Interviewer: The target is a Facklamia protein involved in ribonucleotide reduction, or possibly one domain of it: MLAIVFISLTGQTRRFVEKLSADQQLEIDDRNCDVTMKQPFLLIVPTYQEIVRELVDDFLAVEGNLEKCRGIVGAGNLNFAQLFCFTAKDISRDYRIPLIHQIEFQGNETDVSYIKEVMRNG

The starting binder is a nanobody, numbered sequentially rather than by an antibody scheme: QVQLQESGGGLVQAGGSLRLSCTASGRNLSTYRRGWFRQAPGKEREFVATVVGRRGHTDYADSVKGRFTISRDNAKNTVYLQMNSLKPEDTAVYYCAAGPPIRLRTVEEADYWGQGTQVTVSS

In silico complex, binder last:
């Protein structure tokens, strides 16, 4: 079963992750972004602040973490139009990690059901 | 247009030290992996060191571990290579490089190259 690694700046991403009821989850910030993952995971990231990308770069640079990252989920605000979830899109491009889903704010029931299925099948 | 410019090369006696700098212009490279390669006469260009992330996650070729230190200053868009305990076999043209954060250990993985700076280590 895939673990969840996420960043939350305003709490909205954390609220989405709470709905997933994951057995294993890790919220990363400046204090713990050097943690080594022991199992495969999905990375869930918000958008629109440079600290998000910086934390992800540091986290994925830890030996073993990049190869355990099986997908990325972006969280954003549709009012940003083509910039919706640009941080996750940039990470997906730069690290060749599949962008598996995009949610607005804290997500809806369809988003939760989809990610739960990905976690079980991954 | 992205340009990388090396500096700090020169002639030094074995056991000595040099510090190379590589300054980028034309694009902010803070999200790039920055690195150094070198090419001795008659040899292929080979990996020396890379750094990535704001925390400075590094990787080194076995031949330079413990003697060379890569670091960077994102505010100056500059990467450094501190070379200590230099040996004649370190003699080469040193090239700075920048590439995707995923990996930069082969020549083919680099997106940008500097023009090189000569380092010569005499016996």
């Amino acid at each position: 079963m895939l673990a969840i690694v996420f960043i939350s700046l305003t709490g909205q991403t954390r609220r989405f992750v709470e709905k997933l009821s994951a057995d294993q989850q890790l919220e990363i910030d400046d204090r713990n972004c050097d943690v080594t993952m022991k199992q495969p995971f999905l990375l869930i990231v918000p958008t629109y602040q440079e600290i998000v990308r910086e934390l992800v770069d540091d986290f994925l640079a830890v030996e073993g973490n990049l190869e355990k990252c099986r997908g990325i989920v972006g969280a954003g605000n549709l009012n940003f139009a083509q910039l919706f979830c640009f941080t996750a899109k940039d990470i997906s491009r730069d690290y060749r990690i599949p962008l598996i889903h995009q949610i607005e704010f804290q997500g809806n029931e369809t988003d939760v059901s989809y990610i739960k299925e990905v976690m079980r099948n991954g | 247009q992205v340009q990388l410019q090396e500096s700090g090369g020169g002639l030094v006696q074995a056991g000595g030290s040099l510090r190379l700098s590589c300054t980028a212009s034309g694009r902010n490279l803070s999200t790039y992996r920055r690195g150094w390669f070198r090419q001795a006469p008659g040899k292929e260009r080979e990996f020396v060191a890379t750094v990535v992330g704001r925390r400075g996650h590094t990787d080194y070729a076995d031949s330079v571990k413990g003697r060379f230190t890569i670091s960077r200053d994102n505010a100056k868009n500059t990467v450094y290579l501190q070379m200590n305990s230099l040996k004649p076999e370190d003699t080469a043209v040193y090239y700075c490089a920048a590439g995707p954060p995923i990996r930069l250990r082969t020549v083919e993985e680099a997106d940008y190259w500097g023009q090189g700076t000569q380092v010569t280590v005499s016996s």

Where do they meet?

Designer: At a largely acidic site. The target's helices supply Arg53, Glu54, Asp57, Asp58, Ala61, Leu66, Asp94 and Tyr95, and its loops add Asp30, Arg31, Cys33, Asp34, Val62 and Arg96. The binder's CDR2 faces the acids around Asp58, CDR3 rests against Tyr95, and CDR1 touches Arg53. Every structure and binding outcome here is computed, not measured.

Interviewer: The first candidate combines R54K and H57Y in CDR2. What happens?

Designer: The pair is expected to enhance affinity, and it becomes the baseline. The binder's Arg54 forms salt bridges with target Asp30 and Asp58, whereas the shorter lysine pairs with Glu54, keeping the backbone hydrogen bond to Asp58. Tyr57 gives up histidine's hydrogen bond to the Asp58 backbone but extends its packing to target Val62. This candidate alone cannot tell us which substitution helps.

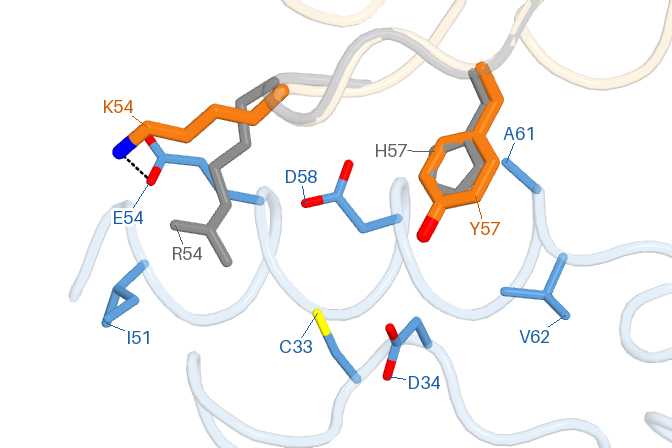
R54K and H57Y near target Glu54, Asp58, Ala61 and Val62, with old side chains gray, new ones orange and target residues blue. Each close-up shows one of several predicted models, with close polar atoms joined by dashes; the text counts only contacts that most of the models share.

Interviewer: What about P100S in CDR3?

Designer: It is expected to enhance affinity, so Ser100 joins the baseline. Proline only grazes target Asp94, while serine hydrogen-bonds to that residue's backbone. The gain plausibly comes from giving a nearly idle position a polar contact.

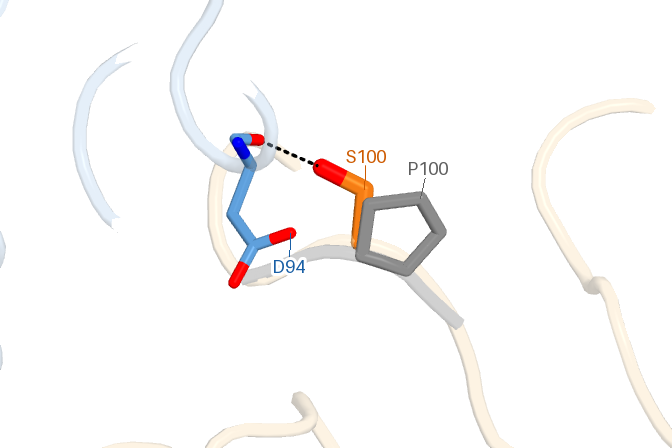
P100S beside target Asp94.

Interviewer: And V52W, in CDR2?

Designer: Expected affinity falls sharply, and we keep the baseline. Val52 makes only glancing contact with target Ala61, and with tryptophan there is no reliable model of the complex. The large ring may crowd the interface or disturb the loop.

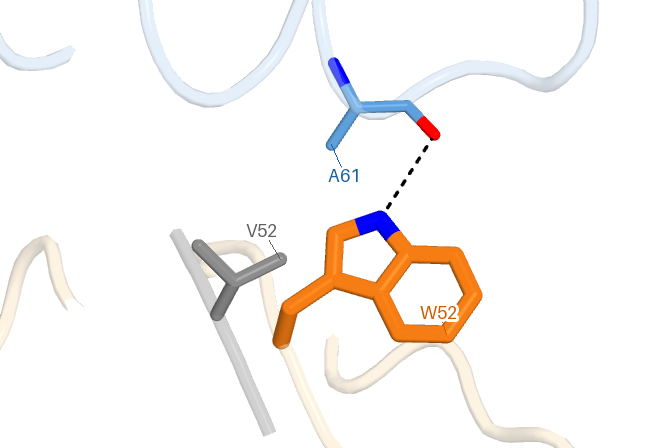
V52W beside target Ala61.

Interviewer: How does P101G fare in CDR3?

Designer: It is expected to reduce affinity greatly. Pro101 lies against target Asp94 and Tyr95, and the glycine version finds no dependable placement. Glycine removes both the ring's packing surface and its restraint on the backbone, and either could matter.

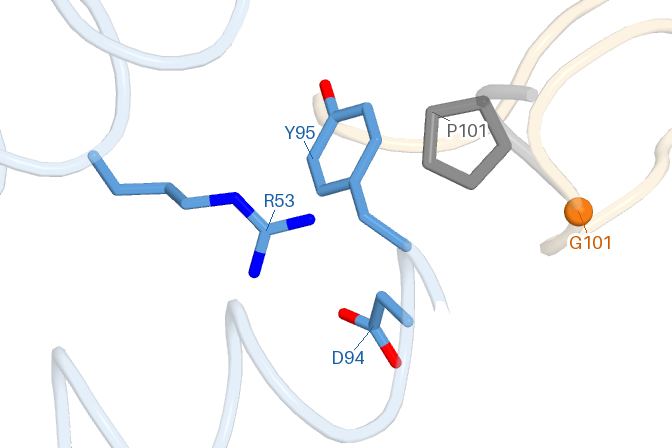
P101G overlaid on the baseline pose, with target Arg53, Asp94 and Tyr95.

Interviewer: Suppose R55G in CDR2 comes with S100G in CDR3.

Designer: Together they are expected to reduce affinity severely. Arg55 forms a salt bridge with target Asp34, hydrogen-bonds to the Asp30 backbone and lies against Cys33 and Asp58. Glycines can replace neither that side chain nor Ser100's hydroxyl, and no convincing complex emerges. The blame cannot be divided between them.

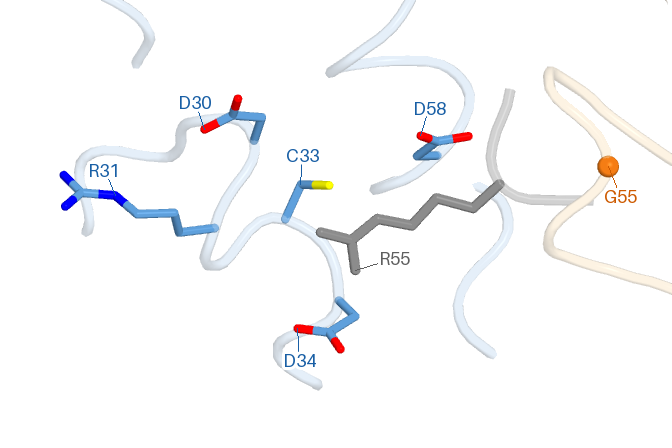
R55G overlaid on the baseline pose, with target Asp30, Cys33, Asp34 and Asp58.

Interviewer: What does K54T do in CDR2?

Designer: This substitution is expected to reduce affinity. Threonine still touches target Glu54 and even adds a hydrogen bond to Asp58, but the salt bridge is gone. Among these acids, a neutral hydrogen bond seems a poor trade for lysine's charge.

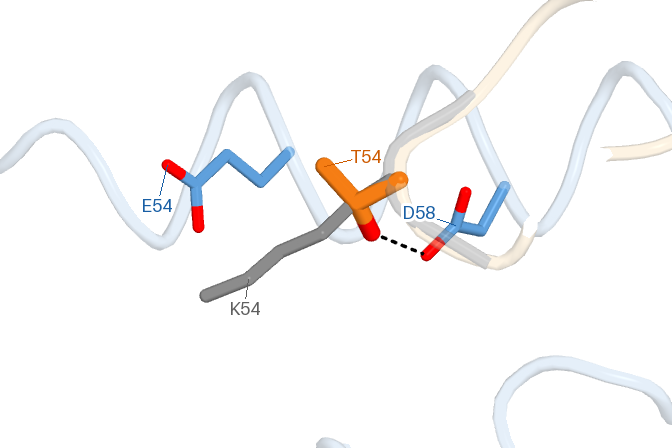
K54T with target Glu54 and Asp58.

Interviewer: Take I102H, in CDR3.

Designer: A large reduction in affinity is expected. Ile102 nestles against target Leu66, Tyr95 and Arg96, which offer a good deal of nonpolar surface. The histidine candidate has no trustworthy pose, perhaps because a flat, polar ring fits that surface badly.

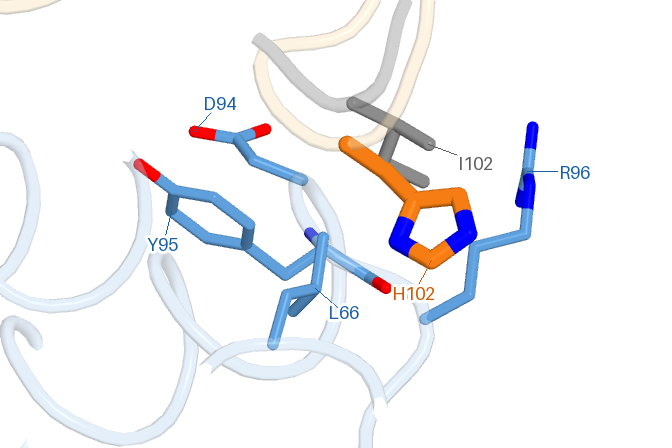
I102H with target Leu66, Tyr95 and Arg96.

Interviewer: What follows from S100D in the same loop?

Designer: Expected affinity drops steeply. Ser100 bonds to the backbone of target Asp94, while aspartate leaves the binder's placement uncertain. It would bring a negative charge close to an acidic residue, so repulsion is a reasonable guess.

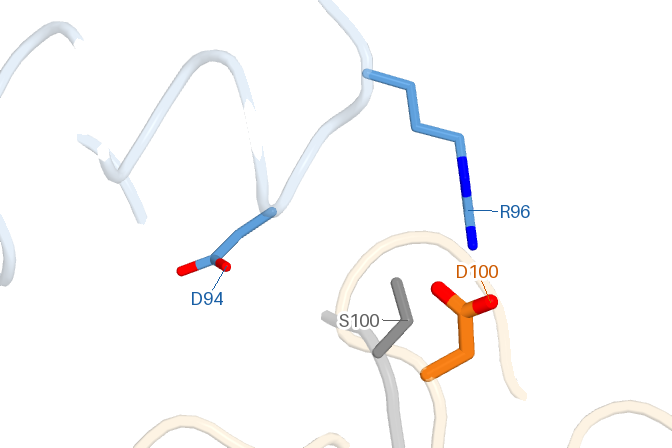
S100D with target Asp94 and Arg96.

Interviewer: And R55T by itself in CDR2?

Designer: It is expected to reduce affinity by a wide margin. The binder moves to a different pose, where Thr55 hydrogen-bonds to the backbone of target Leu99 and touches Leu99, Ile100 and His101. Those contacts do not make up for the old ones. Arginine's reach and charge, directed toward target Asp30 and Asp34, appear to anchor the original arrangement.

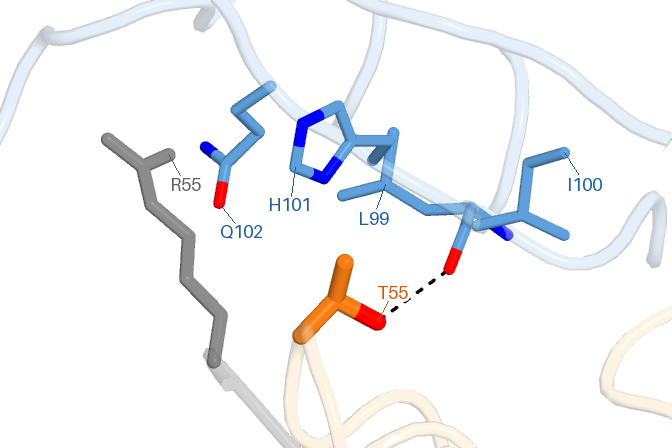
R55T with the baseline overlaid on the candidate's pose, beside target Leu99, Ile100 and His101.

Interviewer: How about K54H in CDR2?

Designer: The prediction is for much weaker affinity, with no well-defined complex. Histidine is shorter than lysine and mostly uncharged at neutral pH, so it probably cannot sustain the salt bridge to target Glu54.

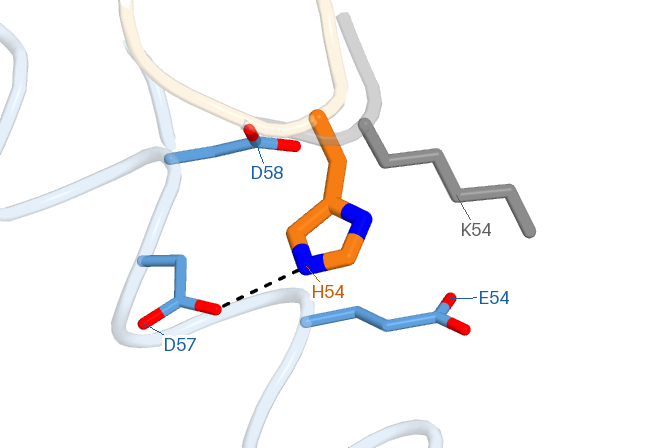
K54H with target Glu54, Asp57 and Asp58.

Interviewer: This candidate pairs G53N in CDR2 with I102A in CDR3. What is the result?

Designer: The combination is expected to reduce affinity heavily, and it yields no credible pose. The binder's Gly53 skims target Asp57 and Asp58, where a side chain might not fit. Alanine, meanwhile, removes most of the bulk that Ile102 sets against target Leu66, Tyr95 and Arg96. Either could be responsible.

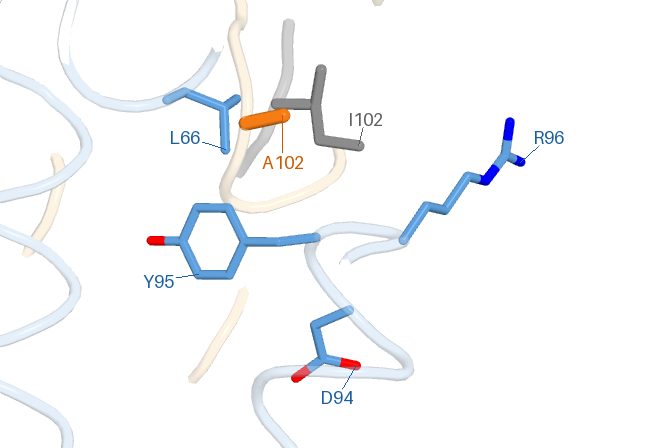
I102A with target Leu66, Tyr95 and Arg96.

Interviewer: What if that CDR3 position takes I102F?

Designer: Affinity is expected to fall a long way. Phenylalanine is hydrophobic, yet it gives no reliable fit against the target's Leu66 and Tyr95. Taken with histidine, this suggests that the spot suits isoleucine's branched aliphatic shape, and that hydrophobicity alone is not enough.

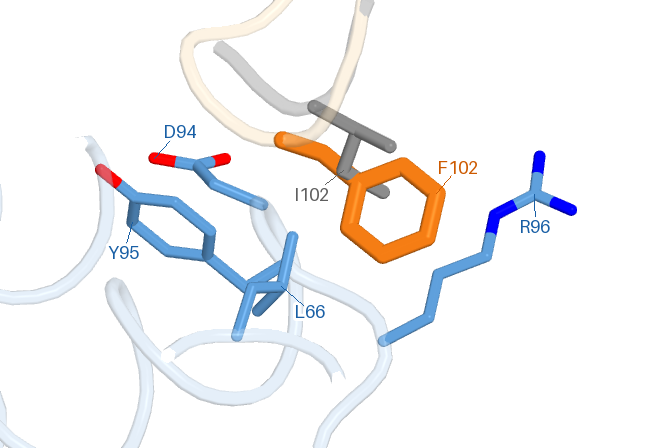
I102F with target Leu66, Tyr95 and Arg96.

Interviewer: And K54S in CDR2?

Designer: Serine is expected to reduce affinity drastically, leaving the pose unresolved. Like threonine, it lacks the charge to pair with target Glu54. Its larger penalty may reflect having even less surface to pack there, though the contacts cannot confirm that.

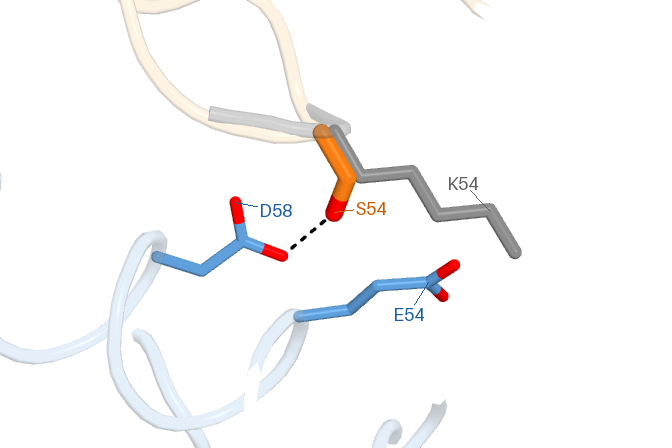
K54S with target Glu54 and Asp58.

Interviewer: In CDR1, what comes of T31V?

Designer: A major loss of affinity is expected. The binder's Thr31 rests against target Arg53, and valine has almost the same shape, yet no dependable complex results. The missing hydroxyl may matter, but the listed packing contact does not explain so large an effect.

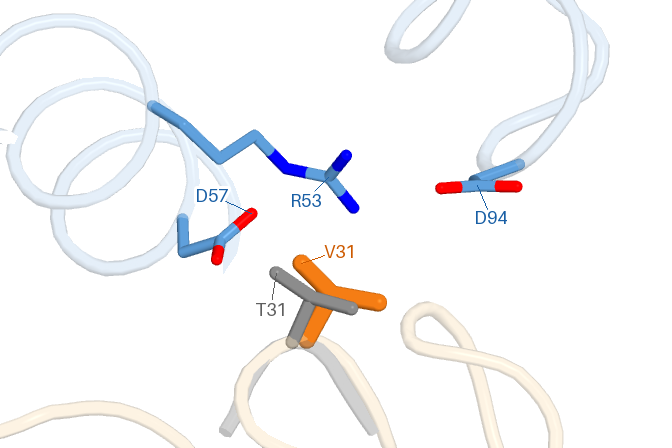
T31V overlaid on the baseline pose, with target Arg53, Asp57 and Asp94.

Interviewer: What about Y57H, which restores the starting residue in CDR2?

Designer: That is expected to enhance affinity, and it becomes the baseline, with Lys54 and Ser100 retained. Histidine loses tyrosine's contact with target Val62, still packs against Asp58 and Ala61, and regains the hydrogen bond to the Asp58 backbone. That bond seems worth more than the extra packing. It also points to R54K as the source of the first candidate's gain, although Ser100 is absent in that comparison.

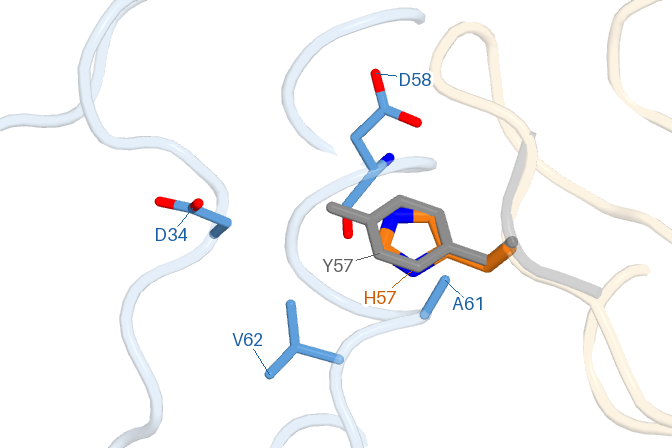
Y57H with target Asp58, Ala61 and Val62.

Interviewer: How do S30G in CDR1 and K54Y in CDR2 fare together?

Designer: They are expected to reduce affinity greatly, and the binder has no settled placement. Its Ser30 has no lasting contact with the target, whereas Lys54 holds the salt bridge to Glu54. Losing that charge fits the other neutral replacements, but an effect of glycine on CDR1 cannot be excluded.

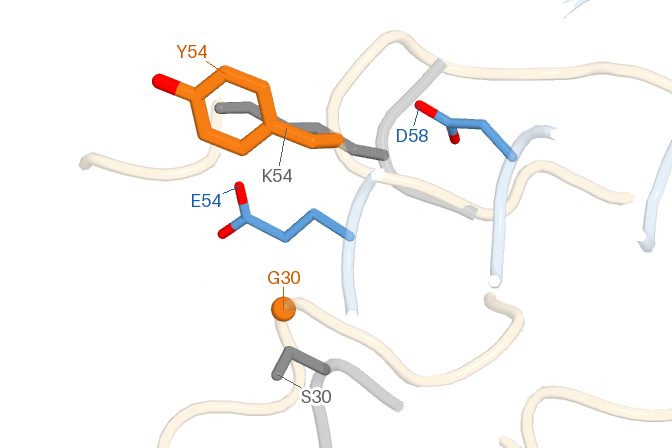
K54Y and S30G, with target Glu54 and Asp58.

Interviewer: And T31S in CDR1 with K54R in CDR2?

Designer: This pair is expected to reduce affinity, so the baseline stands. Ser31 trades packing against target Arg53 for a hydrogen bond to Asp57. The binder's Arg54 forms salt bridges with target Asp30, Glu54 and Asp58, while its His57 stops packing against Asp58. The lost packing may outweigh the added polar contacts, though neither substitution is isolated. More salt bridges do not guarantee a better prediction.

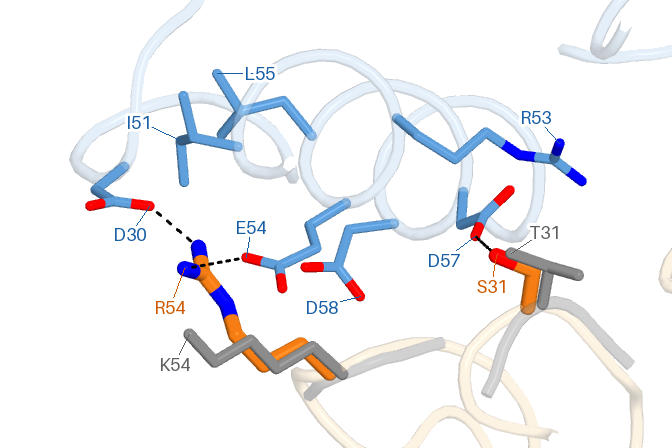
K54R and T31S with target Asp30, Arg53, Glu54, Asp57 and Asp58.

Interviewer: Which design comes out best overall?

Designer: The one that differs from the start only by R54K and P100S. It is expected to enhance affinity greatly over the starting nanobody, and its interface is modelled with confidence. Its sequence is: QVQLQESGGGLVQAGGSLRLSCTASGRNLSTYRRGWFRQAPGKEREFVATVVGKRGHTDYADSVKGRFTISRDNAKNTVYLQMNSLKPEDTAVYYCAAGSPIRLRTVEEADYWGQGTQVTVSS

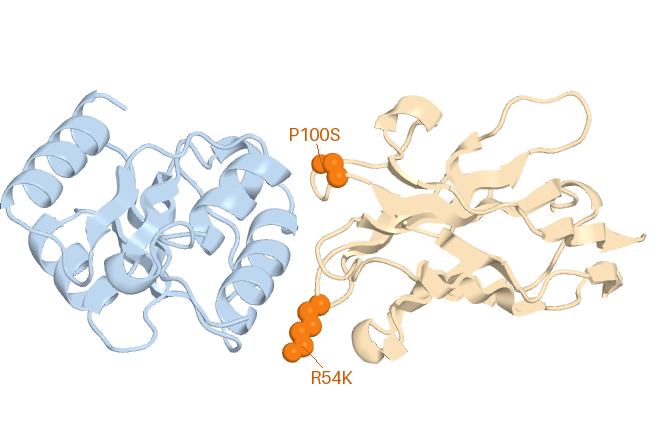
The final complex, with the target pale blue, the binder pale orange and the side chains that differ from the start as orange spheres.

Interviewer: So what does this target want from a binder?

Designer: The predictions favor long, positively charged side chains in CDR2, with Lys54 paired to target Glu54 and Arg55 reaching target Asp34 and the Asp30 backbone. Target Asp58 ties this loop together, bonding to the binder's backbone at positions 54 and 55 and, through its own backbone, to His57. In CDR3 they favor a small, neutral hydrogen-bonding residue at 100, facing target Asp94, followed by rigid Pro101 and branched Ile102 against the surface around target Tyr95. In CDR1 they favor keeping Thr31 against target Arg53.

They disfavor neutral replacements at binder positions 54 and 55, tryptophan at 52, an acid at 100, glycine at 101 and aromatic rings at 102. At 57 they prefer histidine's hydrogen bond to tyrosine's wider packing, and at 31 even the similarly shaped valine is best avoided.